Interviewer: An arginine juts from a helix of our target, a PilZ domain-containing protein from Acidobacteriota, and meets the CDR2 loop of a nanobody. Numbering runs sequentially along each chain, without an antibody scheme.

The target is: MSERKIRAYVDIPTHLGPDVTMNQTITNISLSGCLVITGTQLNVGSTLSLSIPVSGGKLLRLKGRVVREHRQDGYGIGFEEMPDKDRRELALLIAETDERELT

The starting binder is: QVQLQESGGGLVQAGGSLRLSCTASGRTSNIDIMGWFRQAPGKDREFVAAINWGGGSTDNAGSVKGRFTISRDNAKNTVYLQMNSLKPEDTAVYYCAAFVKSGRRRPSITLYWGQGTQVTVSS

The predicted pose of the binder on its target:
């Protein structure tokens, strides 16, 4: 789990119009989930997509579900099953953002 | 719980080749992903290559594509990095990384690092 704060695009489906895309802070990213810090009300059980900037100017797109409220302005997100390629990309992001000193 | 031991680093002339190895020991029954990262003096750690343990799919950083190949031997819990057409810019300490699944009731994935092996490419 990485505690580093990361900026990501969060796409929230709407019933009446186009999806809402927000640039939000995420933290505590792991291979299974993360925390999204947002002032926007999200519904537990709803789905969303995250697009996370990674090396090379690319976006890692993940699908997730809101699994809990965390305090007043955060939500725990559980990631849906993903292809091996996407799992590998997420693992690389976690390793690149791991702040542990190696020397 | 898991120890990673790199080997195979050294001094090589530009254009040369090296093969790095990393062997995982300890509680290794659920390795998920293994890979290589490198860090040159004064620079941030950067991704080099990774392999999914179960399916064997791989990825490489753009800067090493076509020159480096990652592979694995599941029976030995070992990952390899074949490094061809080496350039002075490849000079760095190379670190093995492993994501290992643990726990039964609340499974978690733990990131382990090796101690590193120096690769020096002279011009």

Designer: That is target Arg88. Every structure and outcome we discuss is a computed prediction rather than a measurement.

Interviewer: Take Ile33Leu+Gly55Thr+Phe99Tyr. Binder Ile33 rests on target Arg87 and Ala91, Gly55 grazes target Asp84, and Phe99 covers target Leu31, Ala91, Ile94 and Ala95. Is it an upgrade?

Designer: No, a large predicted downgrade, with no reliable pose. Reshaping the aliphatic side chain or adding a hydroxyl may disturb this nonpolar patch, but the changes aren't separated.

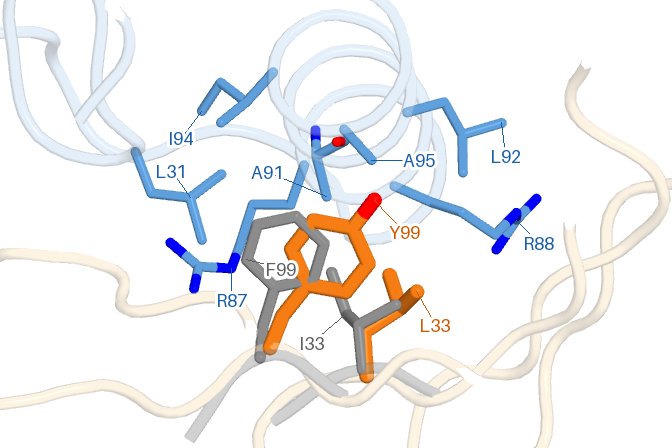
Phe99Tyr and Ile33Leu overlaid on the earlier pose near target Leu31 and Ala91, with old side chains gray, new ones orange and target residues blue. Throughout, dashed lines are the polar contacts of just the one model drawn; the text goes by what most predictions agree on, which may be fewer bonds.

Interviewer: Binder Asp32, in CDR1, forms a salt bridge with target Arg87. Should I prioritize Asp32Tyr?

Designer: No, predicted binding falls sharply, and placement becomes uncertain. Neutral tyrosine cannot keep the charge pair, which probably anchors this pose.

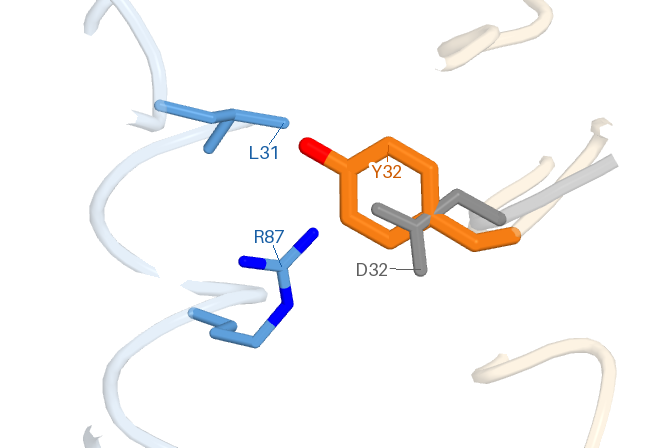
Asp32Tyr overlaid on the earlier pose beside target Leu31 and Arg87.

Interviewer: In CDR3, Leu111 lies against target Ala95 and Asp98, with a backbone hydrogen bond to target Arg100. Does Leu111Thr outperform the working design?

Designer: No, it is predicted to underperform badly, without a settled pose. Shorter, more polar threonine probably cannot fill leucine's space.

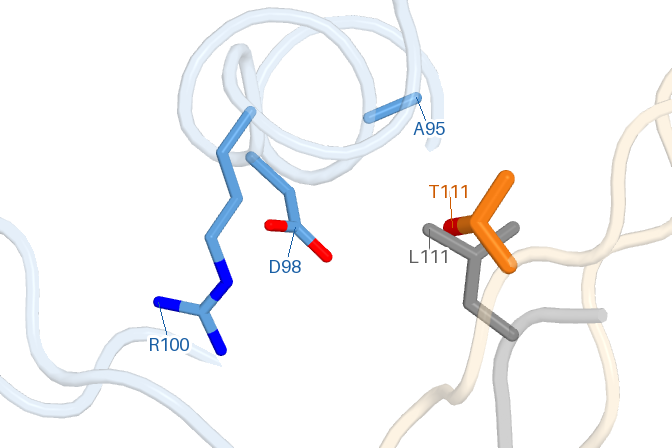
Leu111Thr with target Ala95, Asp98 and Arg100.

Interviewer: Is Leu111Ser, replacing that same leucine, an upgrade?

Designer: No, another steep modelled downgrade with no dependable pose. Serine and threonine both retain the backbone needed for the hydrogen bond, so lost side-chain packing is the likelier cause.

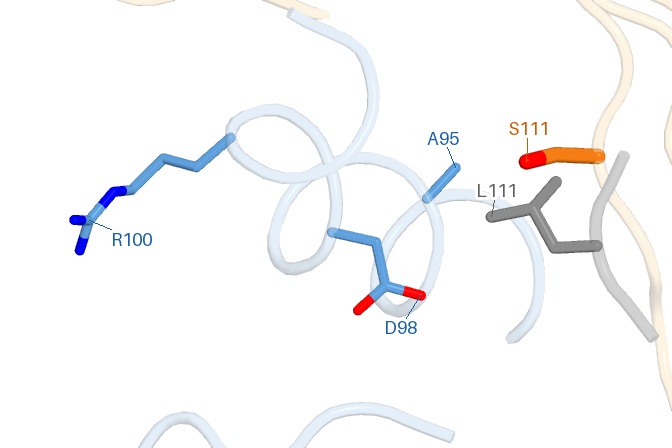
Leu111Ser with target Ala95, Asp98 and Arg100.

Interviewer: Asp32Trp+Gly55Tyr+Ile109Thr alters the partner of target Arg87, the glycine near target Asp84, and a CDR3 contact with target Leu31. Should I prioritize it?

Designer: No particular reason; expected binding is about unchanged, so the starting design stays. The pose differs, though. Binder Trp32 meets target Pro53, Val54 and Gly57, Tyr55 has no consistent partner, and Thr109 brushes target Asp11. The new arrangement may offset the lost salt bridge.

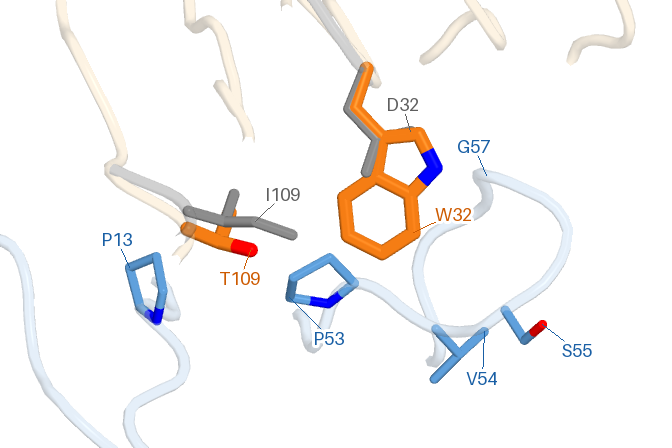
Asp32Trp and Ile109Thr near target Pro53, Val54 and Gly57, with the old binder overlaid on the new pose.

Interviewer: Does Ile33Lys, replacing the CDR1 contact with target Arg87 and Ala91, outperform the working design?

Designer: No, it falls far behind in the prediction and finds no convincing pose. Lysine plausibly suffers from bringing positive charge beside target Arg87 and Arg88.

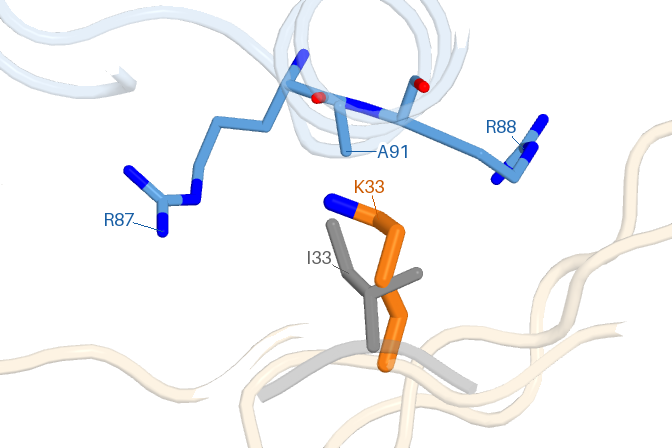
Ile33Lys overlaid on the earlier pose near target Arg87, Arg88 and Ala91.

Interviewer: In CDR2, Thr58 hydrogen-bonds through its backbone to target Arg88. Is Thr58Ile an upgrade?

Designer: No, a predicted downgrade, though milder than the earlier losses. The pose is uncertain, and a backbone contact doesn't readily explain a side-chain preference.

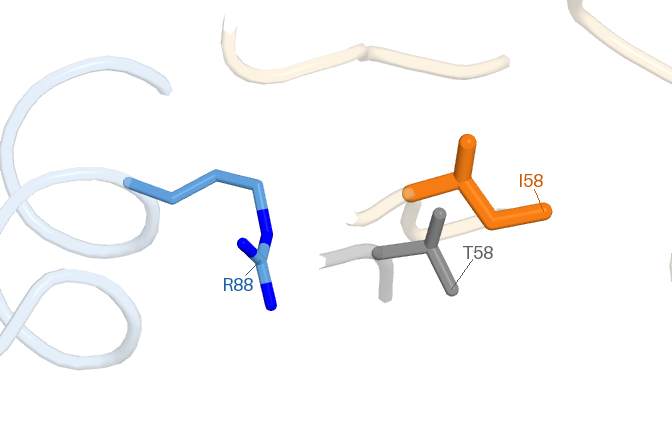
Thr58Ile beside target Arg88.

Interviewer: Ile33Thr+Ser57Asp+Ile109His replaces the isoleucine on target Arg87 and Ala91, a CDR2 serine hydrogen-bonded to target Arg88, and the isoleucine on target Leu31. Should I prioritize this mutant?

Designer: No, computed binding drops steeply, and no clear pose emerges. Aspartate might suit an arginine, but making both nonpolar contacts more polar could outweigh that. No single change can be blamed.

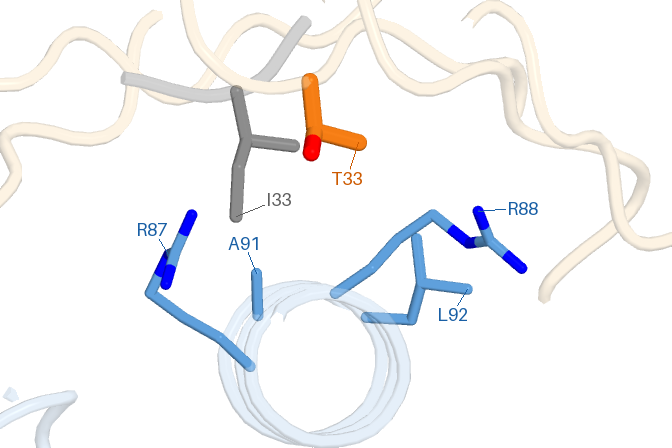
Ile33Thr with target Arg87, Arg88, Ala91 and Leu92.

Interviewer: Ile51Phe+Asn52Lys+Asp59Leu reworks CDR2 around target Arg88, which binder Ile51 skims, Asn52 hydrogen-bonds to and Asp59 leans on. Asn52 also touches target Asp84, while Asp59 sits near the like-charged target Glu89. Does it outperform the working design?

Designer: No, it is expected to underperform heavily, with no trustworthy pose. Adding a positive charge and removing a negative one beside an arginine may cost more than easing the repulsion gains.

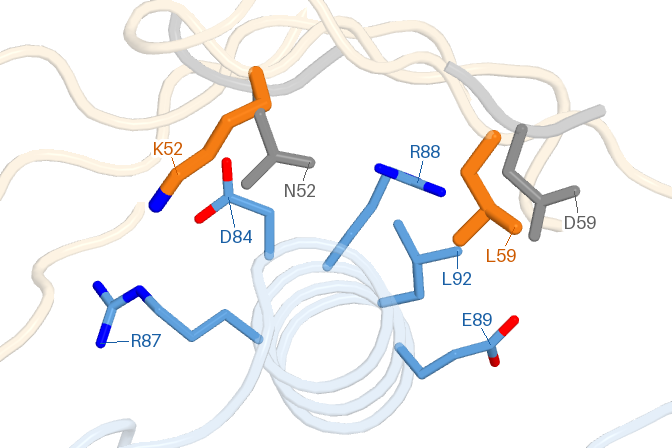
Asn52Lys and Asp59Leu overlaid on the earlier pose near target Asp84, Arg88 and Glu89.

Interviewer: Is Ile109Val, at the CDR3 contact with target Leu31, an upgrade?

Designer: Yes, a predicted upgrade, and it becomes the working design. Valine still rests on Leu31. A smaller side chain that stays nonpolar may fit more comfortably, though the contacts show no clear cause.

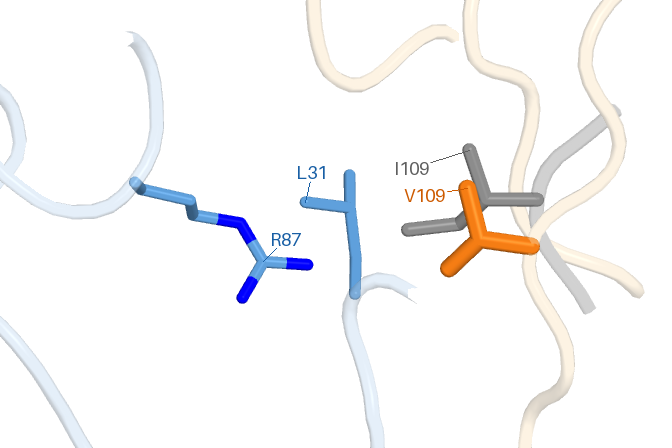
Ile109Val with target Leu31 and Arg87.

Interviewer: Arg104, in CDR3, has no lasting contact with the target. Should I prioritize adding Arg104Gly?

Designer: No particular reason; modelled binding is about the same, so it isn't kept. Glycine finds no partner either, suggesting this position contributes little in the current pose.

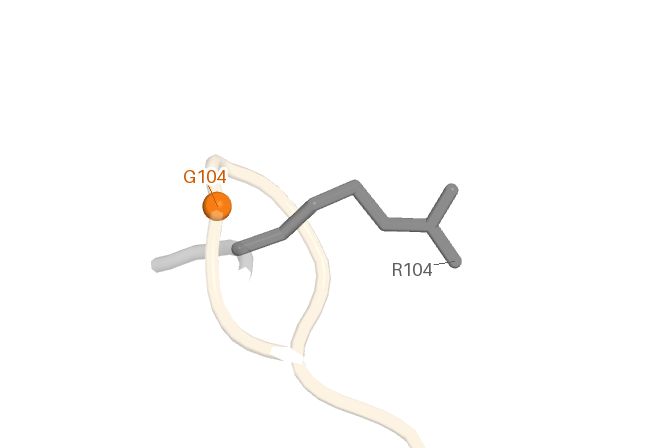
Arg104Gly, with no target residue near enough to draw.

Interviewer: Consider Asp32Tyr+Ile33Ala+Thr58Pro. Binder Asp32 pairs with target Arg87, Ile33 now lies on target Arg87 and Arg88, and Thr58's backbone bonds to the latter. Does this mutant outperform the working design?

Designer: No, it is predicted to do far worse, and its placement is unresolved. Asp32Tyr was already damaging alone. Alanine may also leave a gap, and proline may distort the backbone.

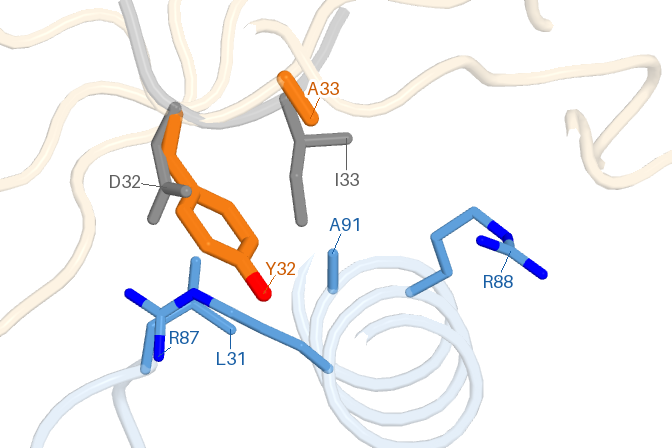
Asp32Tyr and Ile33Ala overlaid on the earlier pose near target Arg87, Arg88 and Ala91.

Interviewer: Val100Asp+Arg104Gly+Arg106His changes CDR3 residues that all lack stable target contacts. Is it an upgrade?

Designer: Yes, a computed upgrade, and all three changes join Ile109Val. Binder Asp100 grazes target Leu31, and His106 brushes target Asn28. Binder Val109 leaves Leu31 while Asp32 and Ile33 move against it, and Phe99 gains contact with target Ala95. The new residues touch so lightly that the benefit is probably indirect, perhaps from a reshaped, less positive loop.

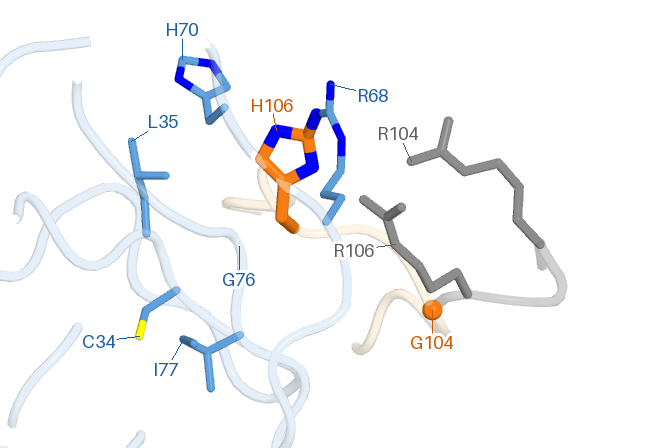
Arg106His and Arg104Gly near target Cys34, Arg68 and His70, with the old binder overlaid on the new pose.

Interviewer: Should I prioritize Ile33Arg+Asp59Gly+Ser102Pro? Binder Ile33 now nestles among target Leu31, Arg87, Arg88 and Ala91. Asp59 lies against that Arg88 in a salt bridge, and CDR3's Ser102 makes a backbone hydrogen bond to target Ser32.

Designer: No, deprioritize it; predicted binding plunges, leaving no credible pose. Each change is suspect: arginine faces other arginines, glycine removes a charge pair, and proline constrains a bonded backbone.

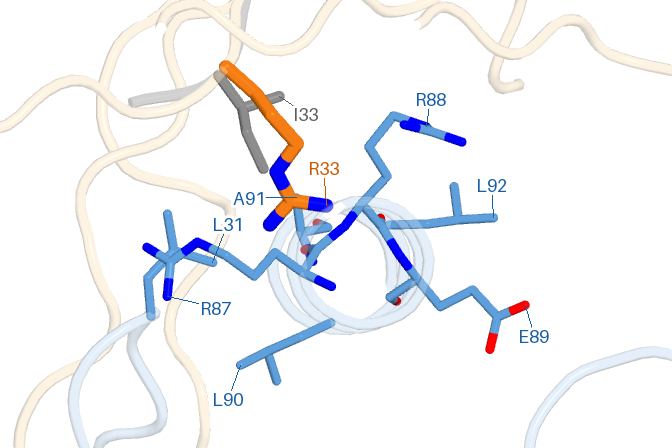
Ile33Arg overlaid on the earlier pose near target Leu31, Arg87, Arg88 and Ala91.

Interviewer: Ile33Thr+Asn52Lys+Leu111Tyr replaces that same isoleucine. Binder Asn52 touches target Asp84 and bonds to target Arg88, while Leu111 covers target Ile94, Ala95 and Asp98 and keeps its backbone bond to target Arg100. Does it outperform the working design?

Designer: No, it underperforms by a wide computed margin, with no firm pose. Threonine may weaken packing, lysine may repel Arg88, and tyrosine may crowd the helix, but their shares are unknown.

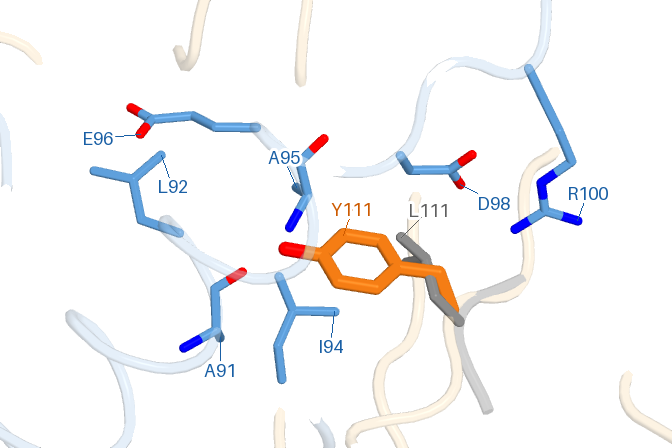
Leu111Tyr overlaid on the earlier pose near target Ile94, Ala95, Asp98 and Arg100.

Interviewer: Is Thr58Ser+Arg105Tyr+Thr110Ser an upgrade? Binder Thr58 has its backbone bond to target Arg88, while CDR3's Arg105 and Thr110 have no regular partners.

Designer: Yes, a predicted upgrade, and all three are kept. Binder Tyr105 lies against target Cys34, Arg68 and Gly76, with a backbone hydrogen bond to target Asn28. Ser110 meets target Ser30, while Ser58 only skims target Arg88. Binder Lys101 and Gly104 gain backbone bonds to target Ser32 and Ser30, respectively. An aromatic ring probably suits the surface by Arg68 better than another positive charge, though the credit belongs to the set.

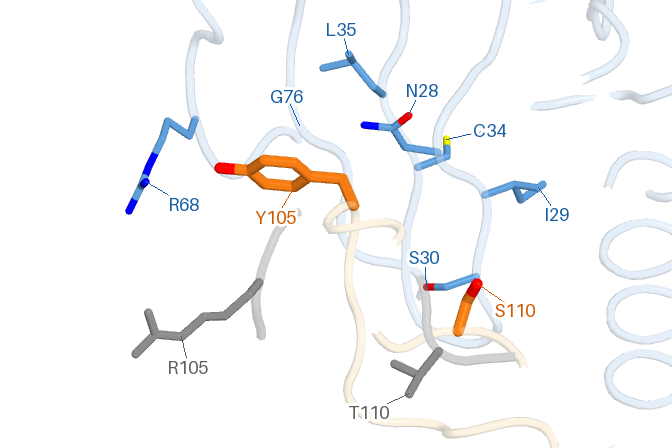
Arg105Tyr and Thr110Ser near target Asn28, Ser30, Cys34 and Arg68, with the old binder overlaid on the new pose.

Interviewer: Which design is best overall?

Designer: The one carrying Thr58Ser+Val100Asp+Arg104Gly+Arg105Tyr+Arg106His+Ile109Val+Thr110Ser. It is predicted to be far better than the start, with a confidently modelled interface.

Its sequence is: QVQLQESGGGLVQAGGSLRLSCTASGRTSNIDIMGWFRQAPGKDREFVAAINWGGGSSDNAGSVKGRFTISRDNAKNTVYLQMNSLKPEDTAVYYCAAFDKSGGYHPSVSLYWGQGTQVTVSS

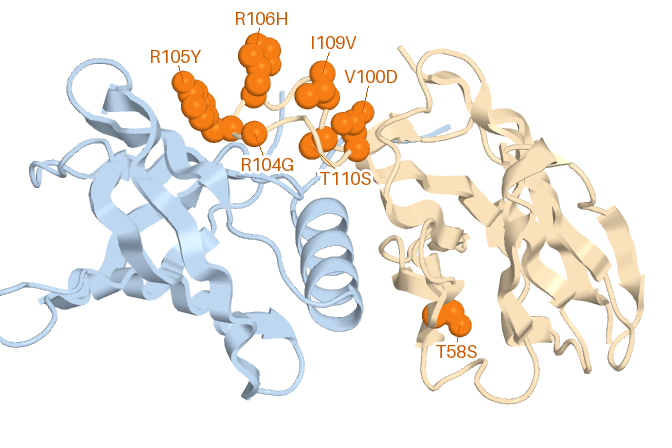
The whole final complex, with the target pale blue, the binder pale orange and side chains that differ from the start as orange spheres.

Interviewer: So what does this target want from a binder?

Designer: The predictions favor acidic and polar partners for its helical arginines: binder Asp32 for target Arg87, and binder Asn52, Ser57 and Asp59 for target Arg88. They favor nonpolar Ile33, Phe99 and Leu111 over the target patch of Leu31, Ala91, Ile94 and Ala95. Framework residues Phe37, Arg45, Phe47, Tyr95 and Trp113 extend the interface toward target Leu102, though no mutant tests them.

The room for improvement appears mainly in CDR3: valine at 109 and, as combinations, fewer arginines, tyrosine at 105, and backbone bonds to target Asn28, Ser30 and Ser32. For this pose, the predictions argue against losing the binder's Asp32 salt bridge, putting positive charge near target Arg87 and Arg88, placing isoleucine at binder position 58, or swapping binder Leu111 for a small polar residue.